Biochemist: The target is an AraC family transcriptional regulator from Escherichia coli.

Target sequence: MLQRMTINAILKYIEDNIESVRVDINKLVRYSGYSRRYLQLLFKKHMGKTLGEYIQLRRVTRAAVLLRLTKLSINSVSERLLYDSQQTFTREFKKHTGYTPLQYRKMVYGFFSKNNRL

Starting nanobody, numbered sequentially: EVQLVESGGGLVQPGGSLRLSCAASGRSISSYDMGWFRQAPGQEREFVALILRRGFFKDYSDSAKGRFTISRDNAKNTVYLQMNSLKPEDTGVYFCAAFRGVNARDRYWGQGTQVTVSS

Backbone model:
């Protein structure tokens, strides 16, 4: 199996599914045709992060877009991205961005005047 | 206190590319979130791209997504905007910004660099 095809397929799956379903690492492993361990090593070699770390970064990135572009409550953003709780969402968001979701929203609303809606 | 100086603007044909640079002095950009904004004549300044000081986090406007890439080089104290597939609608003055948190007093702007995409 060619390495580039496997990584690109994983990236496409993550991007296509991050808002609508729980991204399932077990399904990705079966899709790739590799062991979980080998896929993690291959992904880390090419992306510099584990699959899990990357998936969380993409969820937080999508959350930040929703915070900037919509008026959804913090809880609604958390639920849309399938976080277990608003508390978990806040912790993960702050871990990756340095801001709580509310702080981030205040920053982008006050500084970025354009408002694009979903 | 941070001073920001943009460069790399110019005249380019539609479909062309430009790389903007934002050189910072006074303080390290490693302590700041950085962004690019643009303003066309008669228009309000609009958001283009953001790169946070922490991690890989980047955000783009809908018009920039897929065509523009923001990056930072903390060692050179410089932020970049690679602009590909330029359109006449991208014409305007591009400003670099540095900010930290929600406090307006911690926001700094450069003077801007002109980008003109001729039809």
């Amino acid at each position: 199996m060619l390495q580039r095809m496997t990584i690109n397929a994983i990236l496409k799956y993550i991007e296509d599914n991050i808002e609508s379903v729980r991204v399932d690492i077990n399904k990705l492993v079966r899709y790739s045709g590799y062991s979980r361990r080998y896929l993690q090593l291959l992904f880390k070699k090419h992306m510099g992060k584990t699959l899990g770390e990357y998936i969380q970064l993409r969820r937080v990135t999508r959350a930040a877009v929703l915070l900037r572009l919509t008026k959804l409550s913090i809880n609604s953003v958390s639920e849309r991205l399938l976080y277990d709780s608003q508390q978990t969402f806040t912790r993960e968001f702050k871990k990756h961005t340095g801001y709580t979701p509310l702080q981030y929203r205040k920053m982008v609303y006050g500084f970025f005047s354009k408002n694009n809606r979903l | 206190e941070v001073q920001l100086v943009e460069s790399g603007g110019g005249l380019v044909q539609p479909g062309g590319s430009l790389r903007l640079s934002c050189a910072a002095s006074g303080r390290s950009i490693s302590s700041y979130d950085m962004g690019w904004f643009r303003q066309a004549p008669g228009q309000e300044r609009e958001f283009v791209a953001l790169i946070l000081r922490r991690g890989f986090f980047k955000d783009y406007s809908d018009s920039a997504k897929g065509r523009f890439t923001i990056s930072r080089d903390n060692a050179k104290n410089t932020v970049y905007l690679q602009m590909n597939s330029l359109k006449p609608e991208d014409t305007g003055v591009y400003f670099c910004a540095a900010f930290r948190g929600v406090n307006a007093r911690d926001r700094y702007w450069g003077q801007g660099t002109q980008v003109t995409v001729s039809s």

Structural biologist: All structures and binding outcomes here come from a computer model's predictions, not from measurements.

Biochemist: What happens with Arg54 to Lys in the binder's CDR2? The arginine only grazes the target from Lys94 to Gly98.

Structural biologist: The edit is predicted to boost binding and is carried forward. Lys54 settles against the target's Thr97 and Gly98, and the binder's Leu52 gains contact with target Tyr99. Lysine keeps the charge, but its smaller tip may fit more closely where the helix turns into a loop.

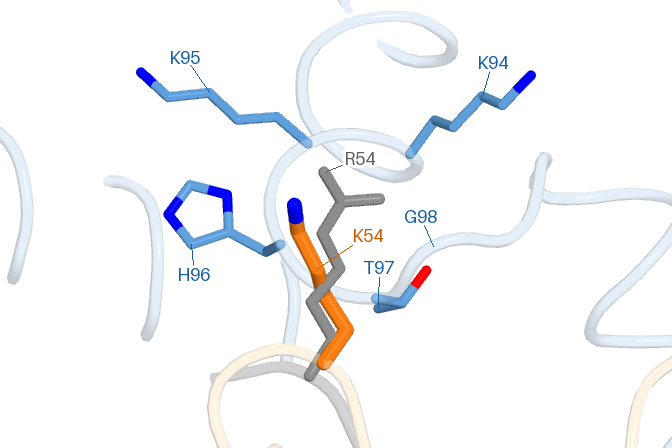
Arg54 to Lys beside target Lys94 to Gly98, with the old side chain gray, the new one orange and target residues blue. These views use one predicted model apiece and draw its polar contacts as dashes; some don't hold up in repeat predictions, and the text doesn't count them.

Biochemist: And Leu50 to Tyr, also in CDR2? The leucine rests on the target's Tyr104.

Structural biologist: This is a much poorer predicted binder than the running best. Tyr50 hydrogen-bonds to target Tyr104 and reaches Val108 and Phe111, but the binder's Asp59 loses its own bond to Tyr104, and its Lys54 leaves the target. The bulky ring probably gains contacts at its neighbors' expense.

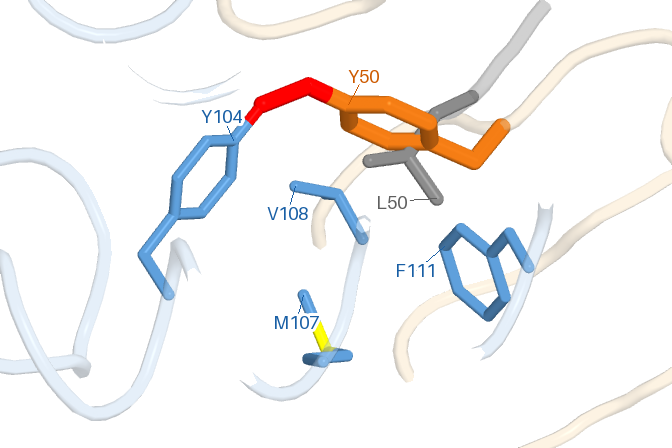
Leu50 to Tyr, with target Tyr104, Met107, Val108 and Phe111.

Biochemist: What about Phe57 to Asp? That CDR2 ring lies against the target's Leu57, Val60, Thr61, Ala64 and Thr97.

Structural biologist: It is predicted to destabilize the complex severely, and no reliable pose emerges. A carboxylate is costly to strip of water and likely cannot replace a ring on this largely nonpolar patch.

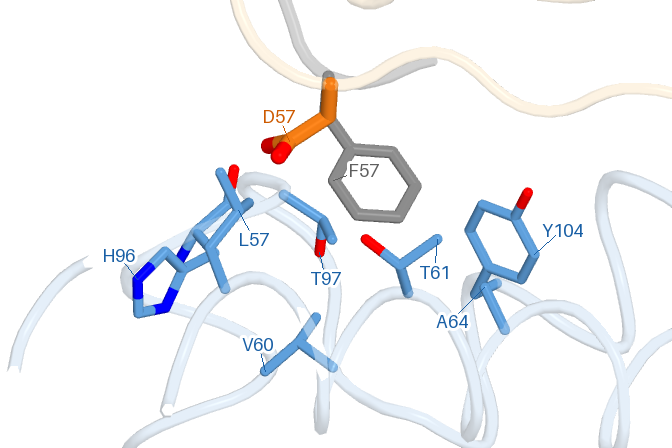
Phe57 to Asp, overlaid on the earlier pose, with target Leu57, Val60, Thr61, Ala64 and Thr97.

Biochemist: In CDR3, Ala104 has no consistent contact with the target. How does Ala104 to Phe fare?

Structural biologist: It gives a better predicted binder, which becomes the running best. The pose shifts and the ring meets target Met107, while the binder's Phe99, Gly101 and Val102 give up contacts with target Met107, Tyr99 and Lys106, respectively. Covering methionine's greasy side chain may outweigh those losses.

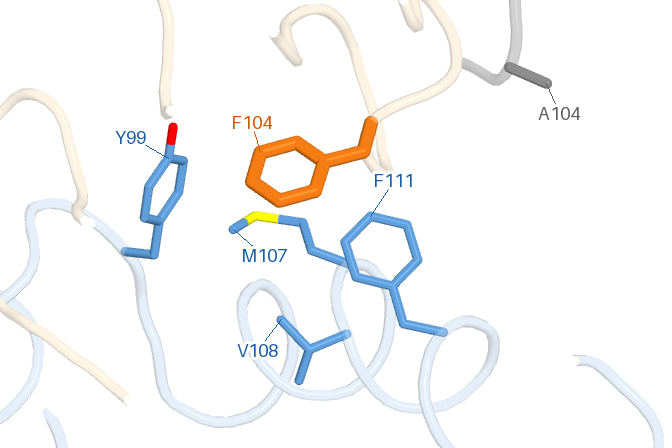
Ala104 to Phe, with the old binder overlaid on the new pose, beside target Tyr99, Met107, Val108 and Phe111.

Biochemist: Take Asp33 to Asn with Arg107 to Leu. Asp33, in CDR1, hydrogen-bonds to and lies against target Tyr99, while Arg107, in CDR3, leans on target Phe111.

Structural biologist: Together they are predicted to diminish binding sharply. Asn33 keeps the hydrogen bond but not the packing, the new leucine still touches Phe111, and the binder's Leu50 leaves target Tyr104. Each edit removes a charge, and their effects cannot be separated.

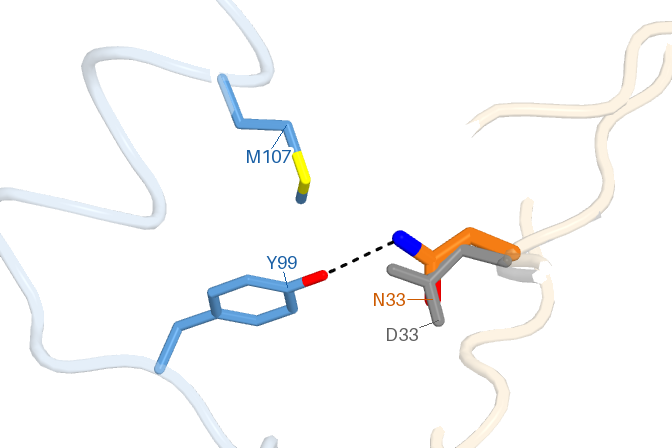
Asp33 to Asn, with target Tyr99 and Met107.

Biochemist: The binder's Leu52, in CDR2, sits among the target's Thr97, Tyr99 and Tyr104. What does Leu52 to Phe do?

Structural biologist: The predicted complex is greatly destabilized, with no trustworthy placement of the binder. The space is probably too tight for a rigid ring, even a nonpolar one.

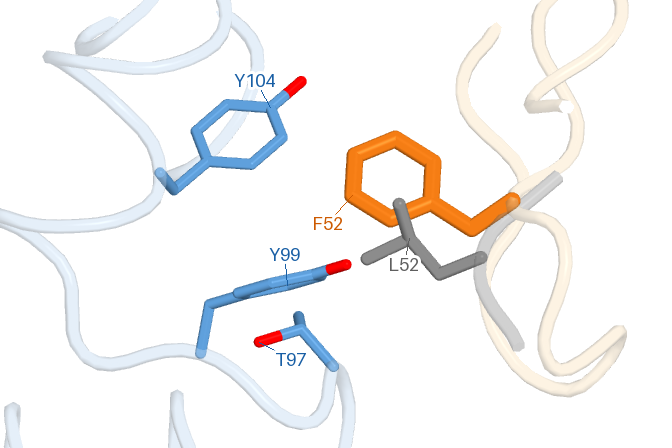
Leu52 to Phe, with target Thr97, Tyr99 and Tyr104.

Biochemist: How about Asp59 to Arg in CDR2? The aspartate forms a salt bridge with target Arg68 and a hydrogen bond with target Tyr104.

Structural biologist: Predicted binding is heavily diminished, and the pose becomes uncertain. Reversing the charge would set one arginine against another, likely turning attraction into repulsion.

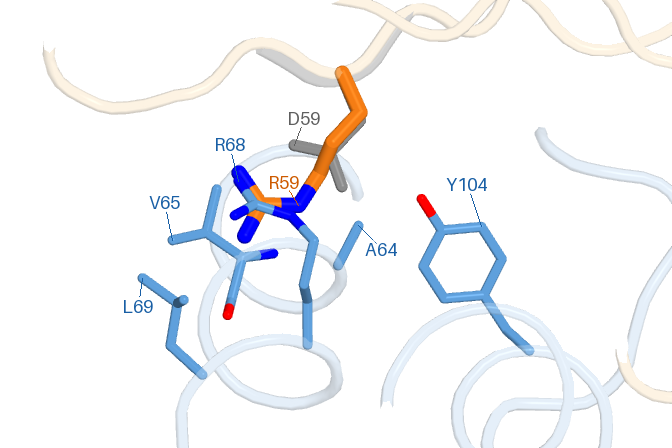
Asp59 to Arg, overlaid on the earlier pose, with target Ala64, Arg68 and Tyr104.

Biochemist: And Phe57 to Trp, where the phenylalanine covers the target's Leu57, Val60, Thr61, Ala64 and Thr97?

Structural biologist: That makes a far poorer predicted binder. Tryptophan keeps target Ala64 and Thr97 but trades the rest for His96 and Tyr104. The binder's Leu50 and Lys54 lose contacts too. The larger ring apparently cannot sit in the same place, so being aromatic seems insufficient.

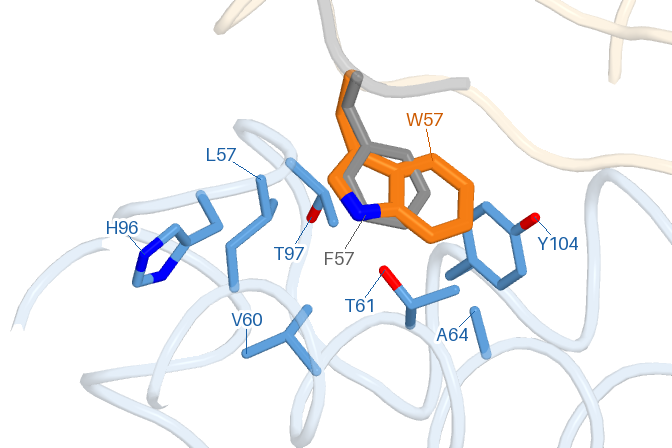
Phe57 to Trp, with target Leu57, Val60, Thr61, Ala64, His96, Thr97 and Tyr104.

Biochemist: What of Asp33 to Leu, replacing the binder residue that hydrogen-bonds to and touches target Tyr99?

Structural biologist: It is predicted to diminish binding drastically, leaving no dependable pose. Leucine cannot accept a hydrogen bond, which may matter, though the asparagine variant suggests that keeping the bond is no guarantee.

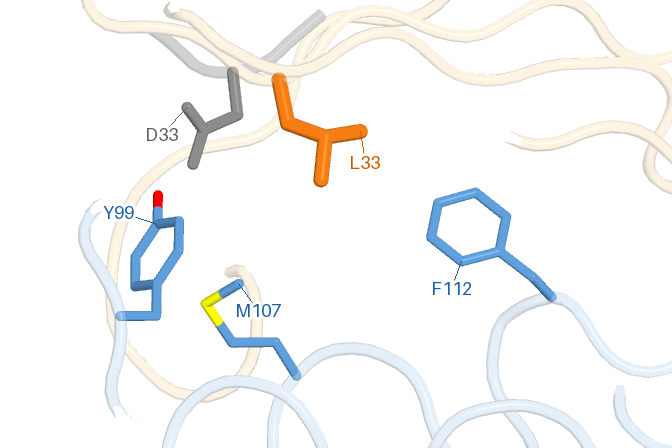
Asp33 to Leu, with target Tyr99, Met107 and Phe112.

Biochemist: Consider Asp33 to Glu with Phe57 to Leu. The aspartate engages target Tyr99, and the ring covers the patch around target Val60.

Structural biologist: This pair is predicted to destabilize the complex strongly. Glu33 keeps both interactions with Tyr99. The new leucine holds target Val60, Thr61 and Ala64 but misses Leu57 and Thr97, and the binder's Leu50 and Leu52 each lose a tyrosine contact. Thinner packing is a plausible cause, but the longer acid could contribute.

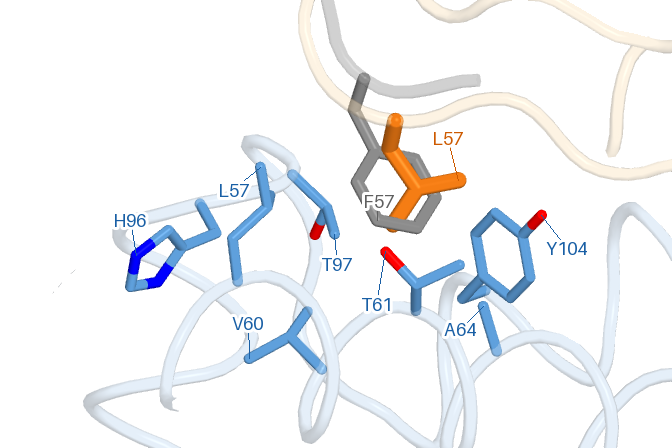
Phe57 to Leu, with target Leu57, Val60, Thr61, Ala64 and Thr97.

Biochemist: What about Leu50 to Ala, shortening the binder side chain that meets target Tyr104?

Structural biologist: The variant is a much poorer predicted binder, without a convincing pose. Alanine probably leaves a gap where tyrosine caused crowding, so this position seems to suit a medium-sized side chain.

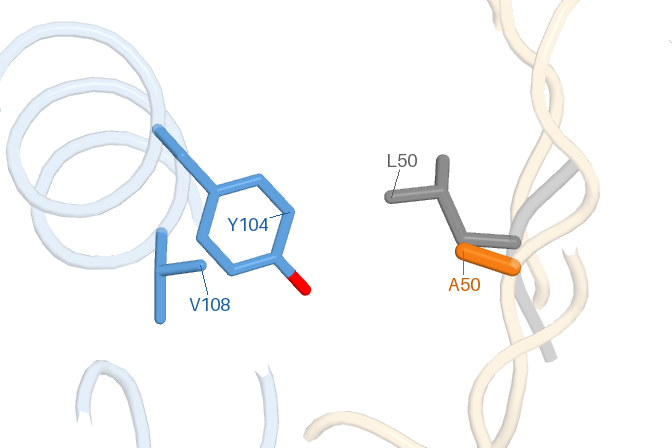
Leu50 to Ala, with target Tyr104 and Val108.

Biochemist: In CDR3, Asn103 touches the target's Lys106. What comes of Asn103 to Ala?

Structural biologist: The model predicts a greatly destabilized complex and cannot place the binder reliably. That modest contact hardly explains so large an effect. The asparagine might help shape the loop.

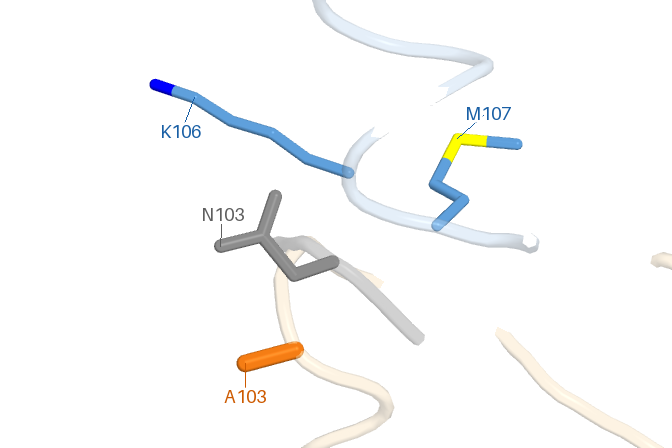
Asn103 to Ala, overlaid on the earlier pose, with target Lys106 and Met107.

Biochemist: And Leu52 to Ile with Phe99 to Val? Leu52 contacts target Thr97, Tyr99 and Tyr104, while Phe99, in CDR3, rests on target Phe111.

Structural biologist: They are predicted to diminish binding, though less drastically. The pose shifts, Ile52 keeps only Tyr99, and Val99 touches target Met107 and Phe111. The binder's Lys54 also leaves target Thr97. Isoleucine's earlier branching may fit less well, but either edit could be responsible.

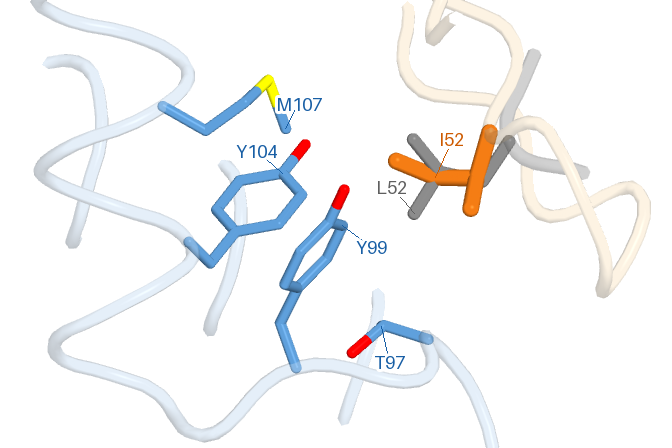
Leu52 to Ile, with target Thr97, Tyr99, Tyr104 and Met107.

Biochemist: How does Leu52 to Val do by itself, in that same space between target Thr97, Tyr99 and Tyr104?

Structural biologist: It yields a far poorer predicted binder. The pose moves, valine retains only Thr97, and the binder's Lys54 slips off that threonine. Valine is probably too short to reach the tyrosines. Taken with the other variants here, this suggests leucine's particular shape matters.

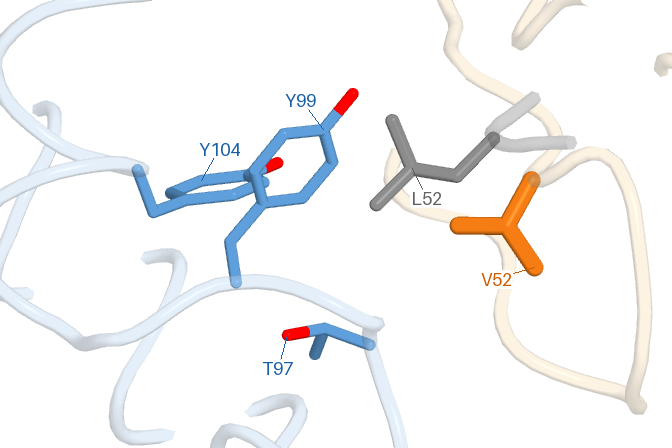
Leu52 to Val, with target Thr97, Tyr99 and Tyr104.

Biochemist: What about Gly55 to Asn with Phe99 to Trp? Gly55, in CDR2, makes no lasting contact, and Phe99 rests on target Phe111.

Structural biologist: The pair is predicted to stabilize the complex, and both edits join the running best. Asn55 hydrogen-bonds to the backbone of target Lys95 and His96, while Trp99 spans target Met107 and Phe111. The binder's Phe47 and Leu50 move onto Phe111, leaving target Phe112 and Tyr104, and its Phe104 leaves Met107. An amide suits exposed backbone at a helix end, and a broad ring suits a nonpolar surface, so either or both may help.

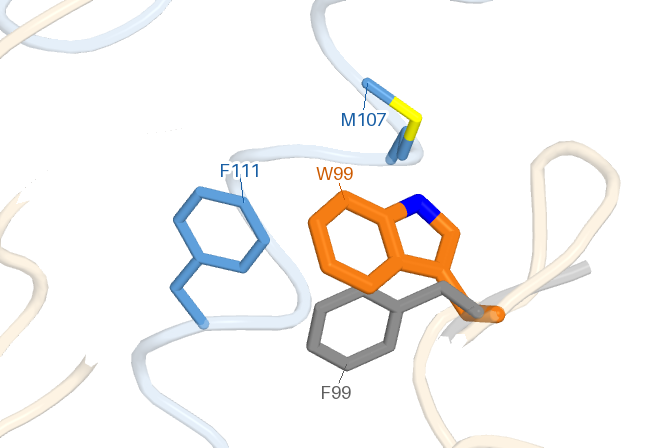
Phe99 to Trp, with target Met107 and Phe111.

Biochemist: Now take Phe57 to Leu with Arg105 to Ser. The ring covers the patch around target Val60, and Arg105, in CDR3, just brushes target Ser113.

Structural biologist: This is a poorer predicted binder than the running best. The leucine touches only target Val60 and Thr61, Ser105 has no steady partner, and the binder's Phe47 and Leu50 come off target Phe111. Leucine again seems to underfill the patch, although this edit never appears alone.

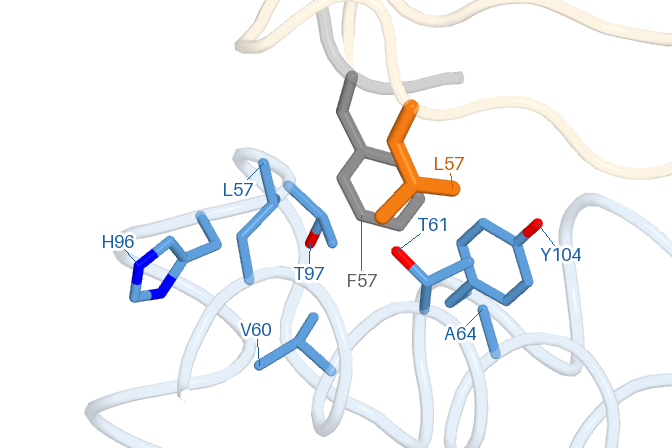
Phe57 to Leu, with target Leu57, Val60, Thr61, Ala64 and Thr97.

Biochemist: The binder's Arg53, in CDR2, hydrogen-bonds to target Tyr99. What does Arg53 to Tyr do?

Structural biologist: It is predicted to diminish binding greatly. Tyr53 finds no stable contact, and the binder's Phe47, Leu50 and Phe104 lose target Phe111. A stiff ring probably cannot reproduce the reach of arginine's flexible hydrogen-bond donor.

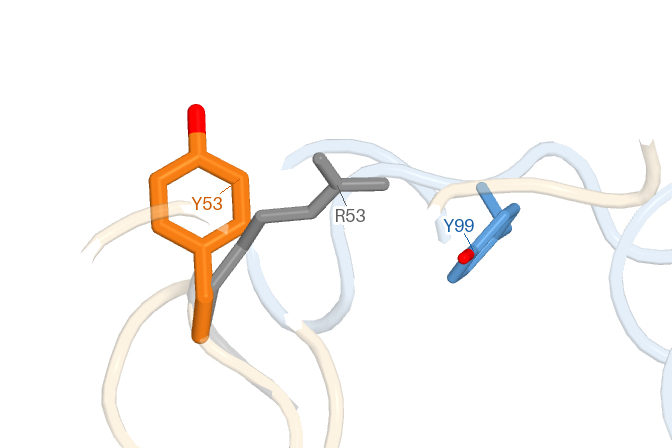
Arg53 to Tyr, with target Tyr99.

Biochemist: Which design comes out best overall?

Structural biologist: The one combining Arg54 to Lys, Gly55 to Asn, Phe99 to Trp and Ala104 to Phe. It is a far better predicted binder than the start, with a confidently modelled interface.

Final sequence: EVQLVESGGGLVQPGGSLRLSCAASGRSISSYDMGWFRQAPGQEREFVALILRKNFFKDYSDSAKGRFTISRDNAKNTVYLQMNSLKPEDTGVYFCAAWRGVNFRDRYWGQGTQVTVSS

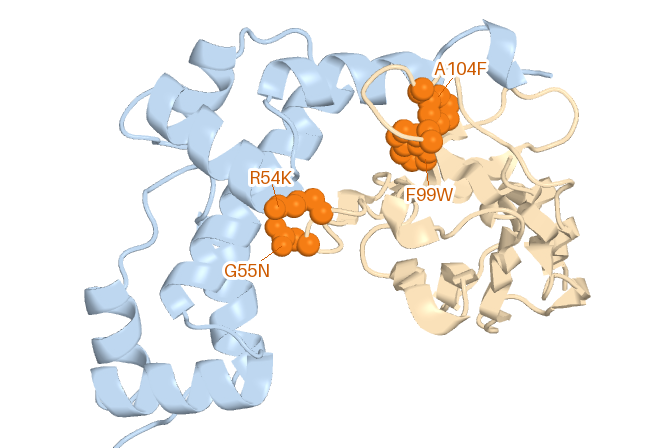
The final complex, with the target pale blue, the binder pale orange and side chains that differ from the start as orange spheres.

Biochemist: So what does this target want from a binder?

Structural biologist: The predictions favor closely fitted nonpolar side chains. The binder's Phe57 covers the patch around target Val60, Leu52 sits against target Thr97 and Tyr99, and Leu50, Trp99 and Phe104 join framework Phe37 and Phe47 around target Phe111.

They also favor specific polar partners: the binder's Asp33 and Arg53 for target Tyr99, Asp59 for target Arg68 and Tyr104, and Lys54 and Asn55 along the target's Lys95 to Gly98. The binder's Asn103 is worth keeping, for less clear reasons.

They argue against resizing binder positions 50, 52 or 57, putting an acid on the nonpolar patch, facing target Arg68 with a positive charge, or removing the hydrogen bonds to target Tyr99. The predicted gains come from variants that edit positions with little or no contact and leave those anchors in place.